Interviewer: What is the target, and where does the binder sit?

Designer: It is a cupin from Flavobacteriales, possibly one domain of a larger protein. The modelled site is a largely hydrophobic stretch of strands, bordered by loops and the C-terminal tail.

Interviewer: Here is the target sequence: MSELENTTDNFKVGEQLVLENNEFKIWTIHLAAGESMPFHTHSKRYFWTALSAGKSISYYNDGSVLETQYEVNDVKYFSDLSDANFFTHNLENTGSTELIFMTVEFLKELDVENI

And here is the starting design, a 66-residue minibinder: MSLREQLREVLEMEDIVVGLRVIHEVYVARYGAEHEQAQALKAALDRHEREYAAGIRRFIERVRRQ

Here is the predicted structure of the unmutated complex.
Amino acid sequence: MSELENTTDNFKVGEQLVLENNEFKIWTIHLAAGESMPFHTHSKRYFWTALSAGKSISYYNDGSVLETQYEVNDVKYFSDLSDANFFTHNLENTGSTELIFMTVEFLKELDVENI
Amino acid sequence: MSLREQLREVLEMEDIVVGLRVIHEVYVARYGAEHEQAQALKAALDRHEREYAAGIRRFIERVRRQ
């Protein structure tokens, strides 16, 4: 619980930042069986793609819990994130194999309101 | 679905295509084009490019009818 309080300011949404420009950041995540990513906050639209099959559990700051199963090249997009609409969670590898993700975090808002 | 909502969906498809293209390039540069995960990423990219092209065609057709 105190760890969660310290991580609401944690915007490191992957383990390693592998590319950044003015449009997006690309992160990698490699979790051996039983490993976890610490709690972190998503406040920008992003997607992840799974590069391995496996399963995980995530605990959220609102007390909810999500179990997820992955297949290679699953993609999940999160579009409605902002400083006013964000979530904080961790990621635990509950499977027996390594979990591998690439995450693309978009730094600019979609400009649909001006069209 | 409104015209603005349809545009938003197409722009989100573009985000996925752009991101997957860069991810695939990173994997090819790091591990080579024949690497198992680079090949799988190429297949995912091709799939999402087709969906994006179809979404663009639907959006253009919708605009032409307005």
């Amino acid at each position: 619980m105190s760890e969660l309080e310290n991580t609401t300011d944690n915007f490191k949404v992957g383990e390693q930042l592998v590319l950044e420009n003015n449009e997006f950041k690309i992160w990698t995540i490699h979790l051996a069986a039983g490993e976890s990513m610490p709690f972190h906050t998503h406040s920008k639209r992003y997607f992840w793609t799974a590069l391995s099959a496996g399963k995980s559990i995530s605990y959220y700051n609102d007390g909810s819990v999500l179990e997820t199963q992955y297949e290679v090249n699953d993609v999940k997009y999160f579009s409605d994130l902002s400083d006013a609409n964000f979530f904080t969670h961790n990621l635990e590898n509950t499977g027996s194999t390594e979990l591998i993700f690439m995450t693309v975090e978009f730094l600019k808002e979609l400009d649909v309101e001006n069209i | 679905m409104s015209l603005r909502e349809q545009l938003r969906e197409v722009l989100e498809m573009e985000d996925i295509v752009v991101g997957l293209r860069v991810i695939h390039e990173v994997y090819v540069a790091r591990y080579g084009a024949e690497h198992e995960q680079a090949q799988a990423l190429k297949a995912a990219l091709d799939r999402h490019e087709r969906e994006y092209a179809a979404g663009i065609r639907r959006f253009i057709e919708r605009v032409r009818r307005q």

How should I read the results?

Designer: Structures and binding effects alike are computed predictions, with no experimental measurements behind them. Each step makes one substitution in the best design so far and is compared with that design.

Interviewer: Up, down or flat: how does Q37→N affect binding?

Designer: Flat, by prediction, so Q37 stays. On the binder's second helix, glutamine rests against target L51 and hydrogen-bonds to its backbone. The shorter asparagine keeps the packing and loses the bond, apparently at little cost.

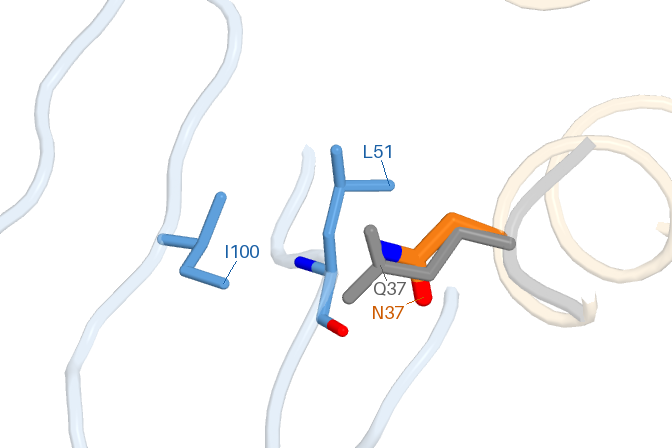
Q37→N near target L51 and I100, with the old side chain gray, the new one orange and target residues blue. These views use one predicted model apiece and draw its polar contacts as dashes; a bond that most other predictions lack is treated as absent in the text.

Interviewer: Is the binder improved by R30→L?

Designer: It appears not; predicted binding is similar, and R30 remains. Neither side chain at this first-helix position makes a lasting contact with the target.

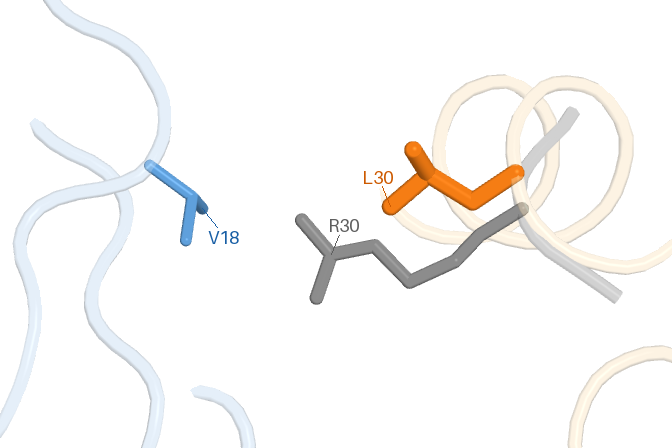
R30→L beside target V18.

Interviewer: Could I60→E weaken the interaction?

Designer: Unlikely; it is predicted to strengthen it, and E60 is carried forward. Neither residue at this second-helix position engages the target steadily, so the contacts don't explain the gain.

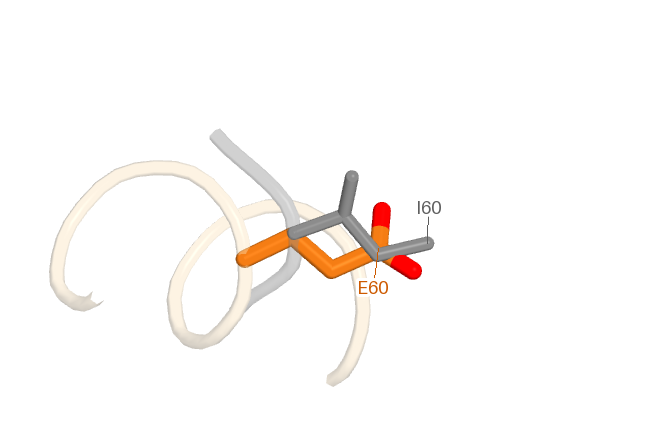
I60→E, with no target residue near enough to draw.

Interviewer: Which way does binding move with D15→E?

Designer: It stays flat in the model, so D15 is kept. From the first helix, either acid forms a salt bridge with target R45, hydrogen-bonds to Y77 and lies against Y77 and F106. Some contacts shift elsewhere, but the extra length seems tolerated.

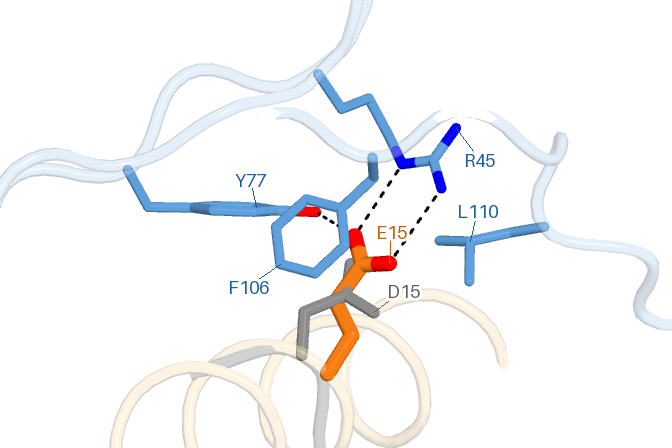
D15→E among target R45, Y77, F106 and L110.

Interviewer: Does Q37→H improve the binder?

Designer: Apparently not; computed binding hardly moves, and Q37 stays. Like asparagine, histidine touches target L51 without glutamine's hydrogen bond to its backbone.

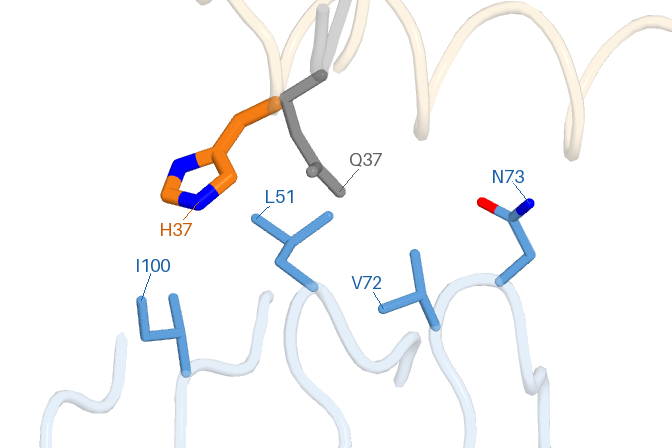
Q37→H with target L51, V72, N73 and I100.

Interviewer: Could I16→P weaken binding?

Designer: Yes, the predicted loss is large, so I16 remains. Isoleucine nestles against target F47, V75 and Y77, whereas the proline variant cannot be placed reliably on the target. Proline lacks the backbone NH that a helix uses for hydrogen bonding, so it may distort the first helix as well as give up that packing.

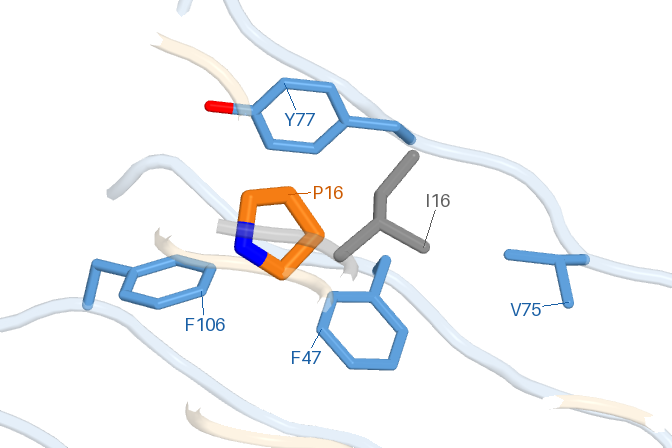
I16→P facing target F47, V75, Y77 and F106.

Interviewer: Up, down or flat for D15→W?

Designer: Far down, by prediction, and it is discarded. No trustworthy bound arrangement emerges, so the new contacts are unknown. Tryptophan cannot replace aspartate's salt bridge to target R45, and its bulk may crowd Y77 and F106.

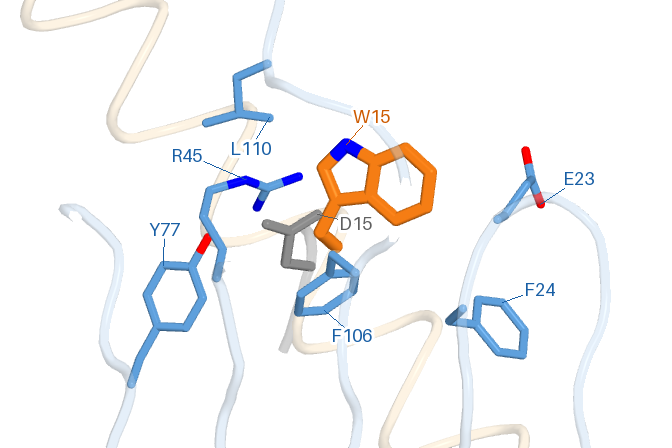
D15→W amid target residues including R45, Y77 and F106.

Interviewer: Is the binder improved by D15→Q?

Designer: It appears not; predicted binding worsens greatly, so D15 stays. Glutamine hydrogen-bonds to target R45 and Y77 and touches F106 and L110, but the salt bridge and the packing against Y77 are gone. Since the similarly sized glutamate is tolerated, negative charge is probably what matters here.

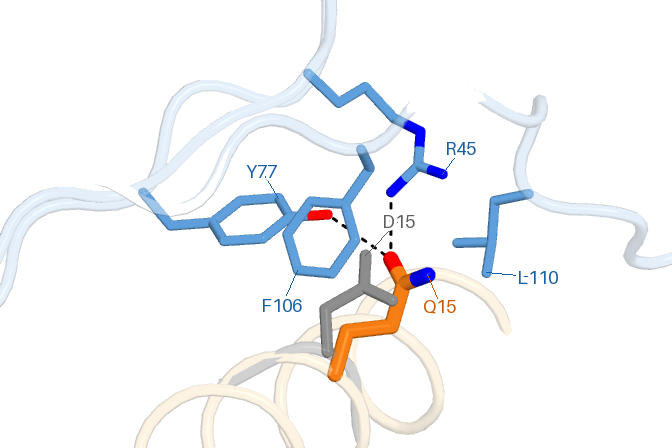
D15→Q beside target R45, Y77, F106 and L110.

Interviewer: Might R30→D weaken the interaction?

Designer: Unlikely; it is expected to stay similar, and R30 is retained. Arginine only grazes target V18 and aspartate makes no persistent contact, which may be why even reversing the charge matters little.

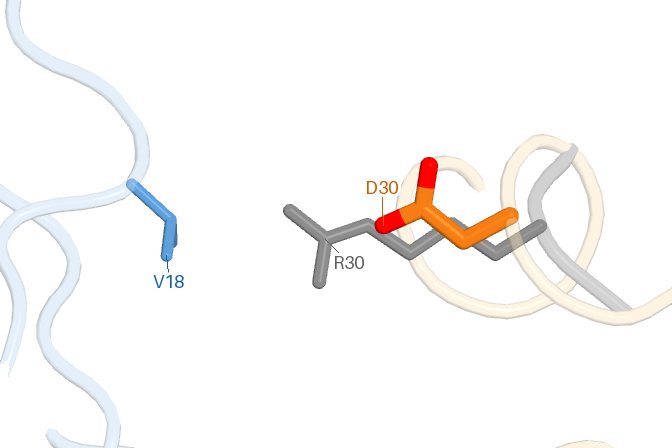
R30→D near target V18.

Interviewer: Does L41→D send binding up, down or neither?

Designer: Down in the model, so L41 stays. This second-helix leucine leans on target L51, while aspartate merely brushes N73. The likely cost is trading a hydrophobic contact for a charge with no partner.

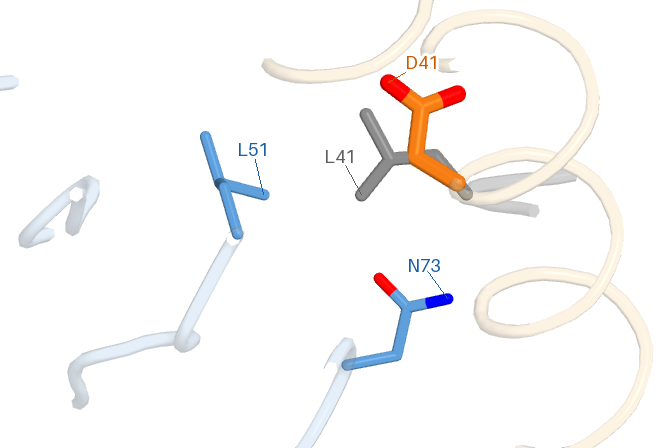
L41→D with target L51 and N73.

Interviewer: Is R4→E an improvement?

Designer: It seems not; predicted binding is about level, and R4 remains. Near the start of the first helix, arginine forms a salt bridge with target E113, touches V112 and hydrogen-bonds to its backbone. Glutamate loses both polar links but lies against target V112 and I115, suggesting those links are dispensable.

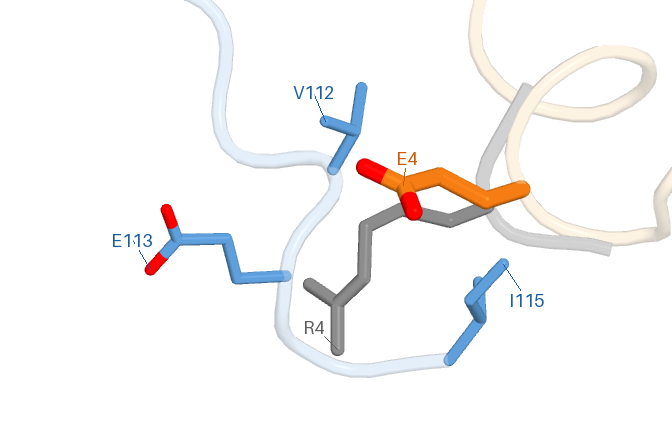
R4→E beside target V112, E113 and I115.

Interviewer: Could L7→K weaken binding?

Designer: Unlikely; the model has it strengthening, and K7 joins E60 in the best design so far. Leucine, on the first helix, contacts only target I115. Lysine runs along V112, N114 and I115 and hydrogen-bonds to the backbones of D111 and N114. It plausibly suits the target's tail because its carbon chain preserves packing while its amine reaches backbone carbonyls.

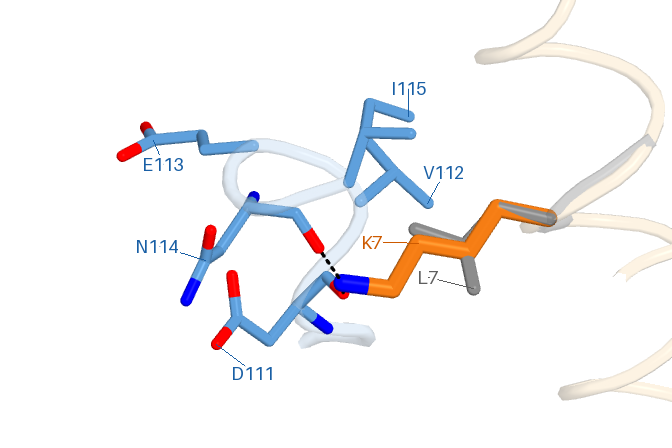
L7→K alongside target D111 through I115.

Interviewer: Up, down or flat with V26→L?

Designer: Up, by prediction, so L26 is carried forward too. Valine at this first-helix position has no steady partner, whereas the longer leucine reaches target L19, probably extending the hydrophobic interface. Elsewhere, target V75 gains a contact with binder H48 and loses one with binder L20.

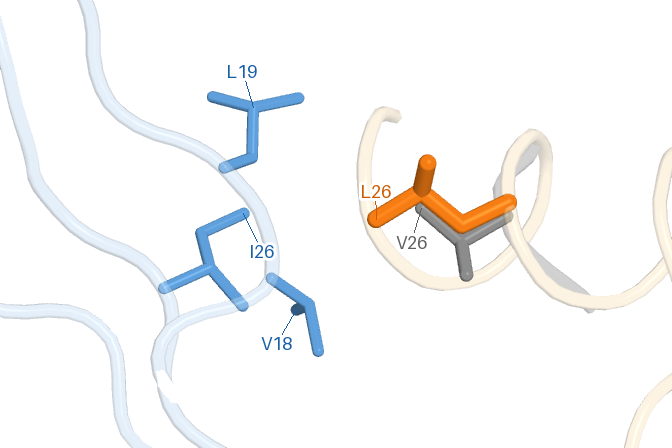
V26→L near target V18, L19 and I26.

Interviewer: With those substitutions in place, is the binder improved by Q37→H?

Designer: It appears not; computed binding is again similar, and Q37 stays. Histidine exchanges the hydrogen bond to target L51's backbone for packing against that residue, seemingly an even trade.

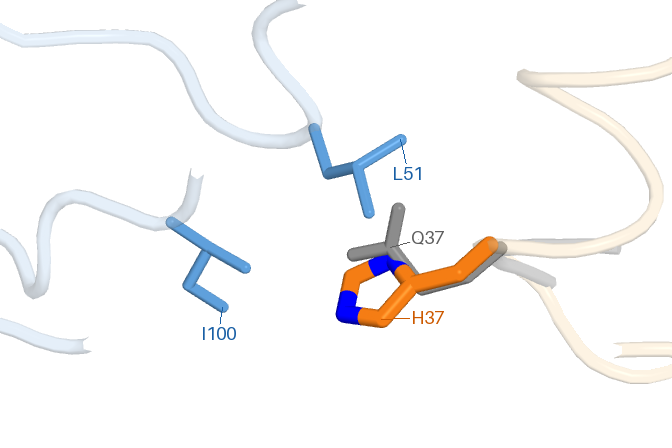
Q37→H beside target L51 and I100.

Interviewer: Could V22→T weaken the interaction?

Designer: Unlikely; it is predicted to hold steady, and V22 remains. Both side chains reach from the first helix to target F24 and I26. Threonine's similar branched shape probably preserves the fit despite its hydroxyl.

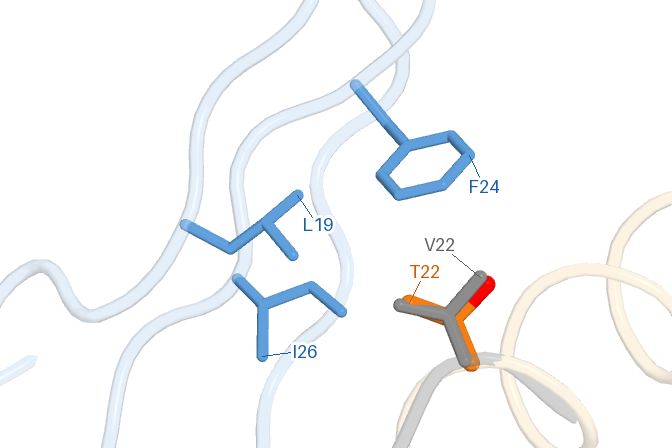
V22→T facing target L19, F24 and I26.

Interviewer: Which way does E51→Y move binding?

Designer: The prediction is flat, so the binder keeps E51. Neither glutamate nor tyrosine here on the second helix finds a stable partner on the target.

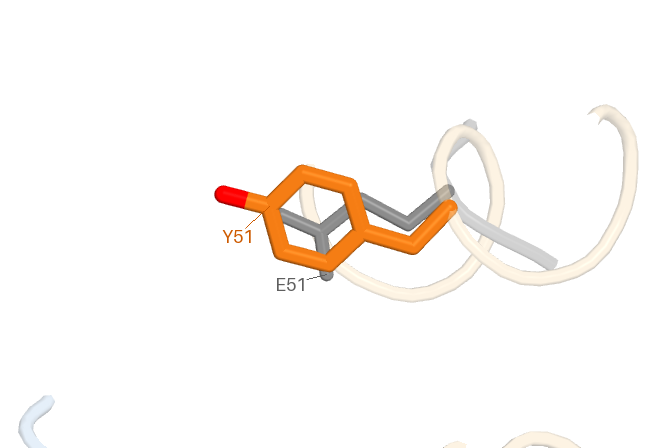
E51→Y, with no target residue within drawing range.

Interviewer: Does A38→T make a better binder?

Designer: Apparently not; modelled binding barely changes, and A38 stays. This second-helix position lacks sustained target contact with either side chain.

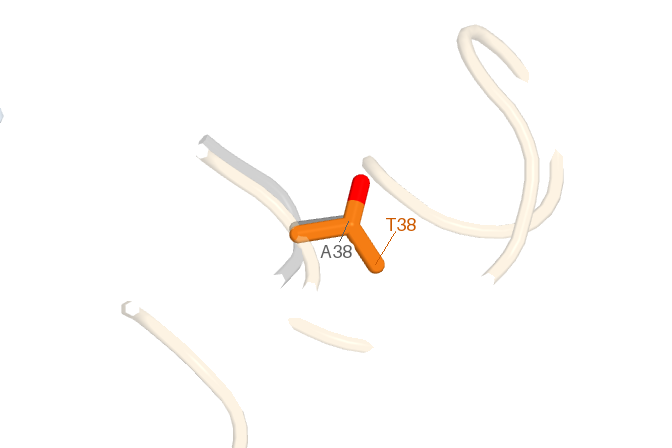
A38→T, with no target residue close enough to show.

Interviewer: Which design is best overall?

Designer: The one carrying L7→K/V26→L/I60→E. It is predicted to bind far better than the start, and its interface is modelled with confidence.

Its sequence is: MSLREQKREVLEMEDIVVGLRVIHELYVARYGAEHEQAQALKAALDRHEREYAAGIRRFEERVRRQ

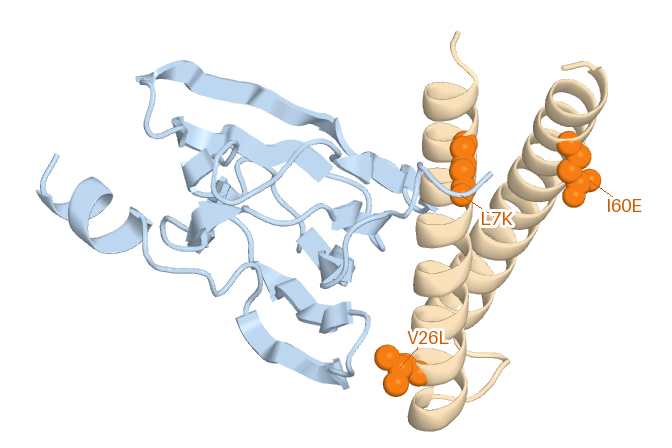
The final complex, with the target pale blue, the binder pale orange and the side chains changed by L7→K/V26→L/I60→E as orange spheres.

Interviewer: What does this target want from a binder?

Designer: The predictions favor an acid at binder position 15, aspartate or glutamate, paired with target R45. They also favor hydrophobic side chains along the interface: binder I16 against target F47, V75 and Y77, binder L26 reaching target L19, and binder L41 on target L51. Binder L20, I23 and Y27 add to that packing, though no substitution tests them.

At the target's tail, they favor lysine at binder position 7, which both packs and hydrogen-bonds to the backbone. Glutamate is preferred to isoleucine at binder position 60 for unclear reasons, while positions 4, 22, 30, 37, 38 and 51 tolerate the substitutions tried without gaining from them. The changes to avoid in the binder, by prediction, are aspartate at 41 and, above all, proline at 16 or loss of the negative charge at 15.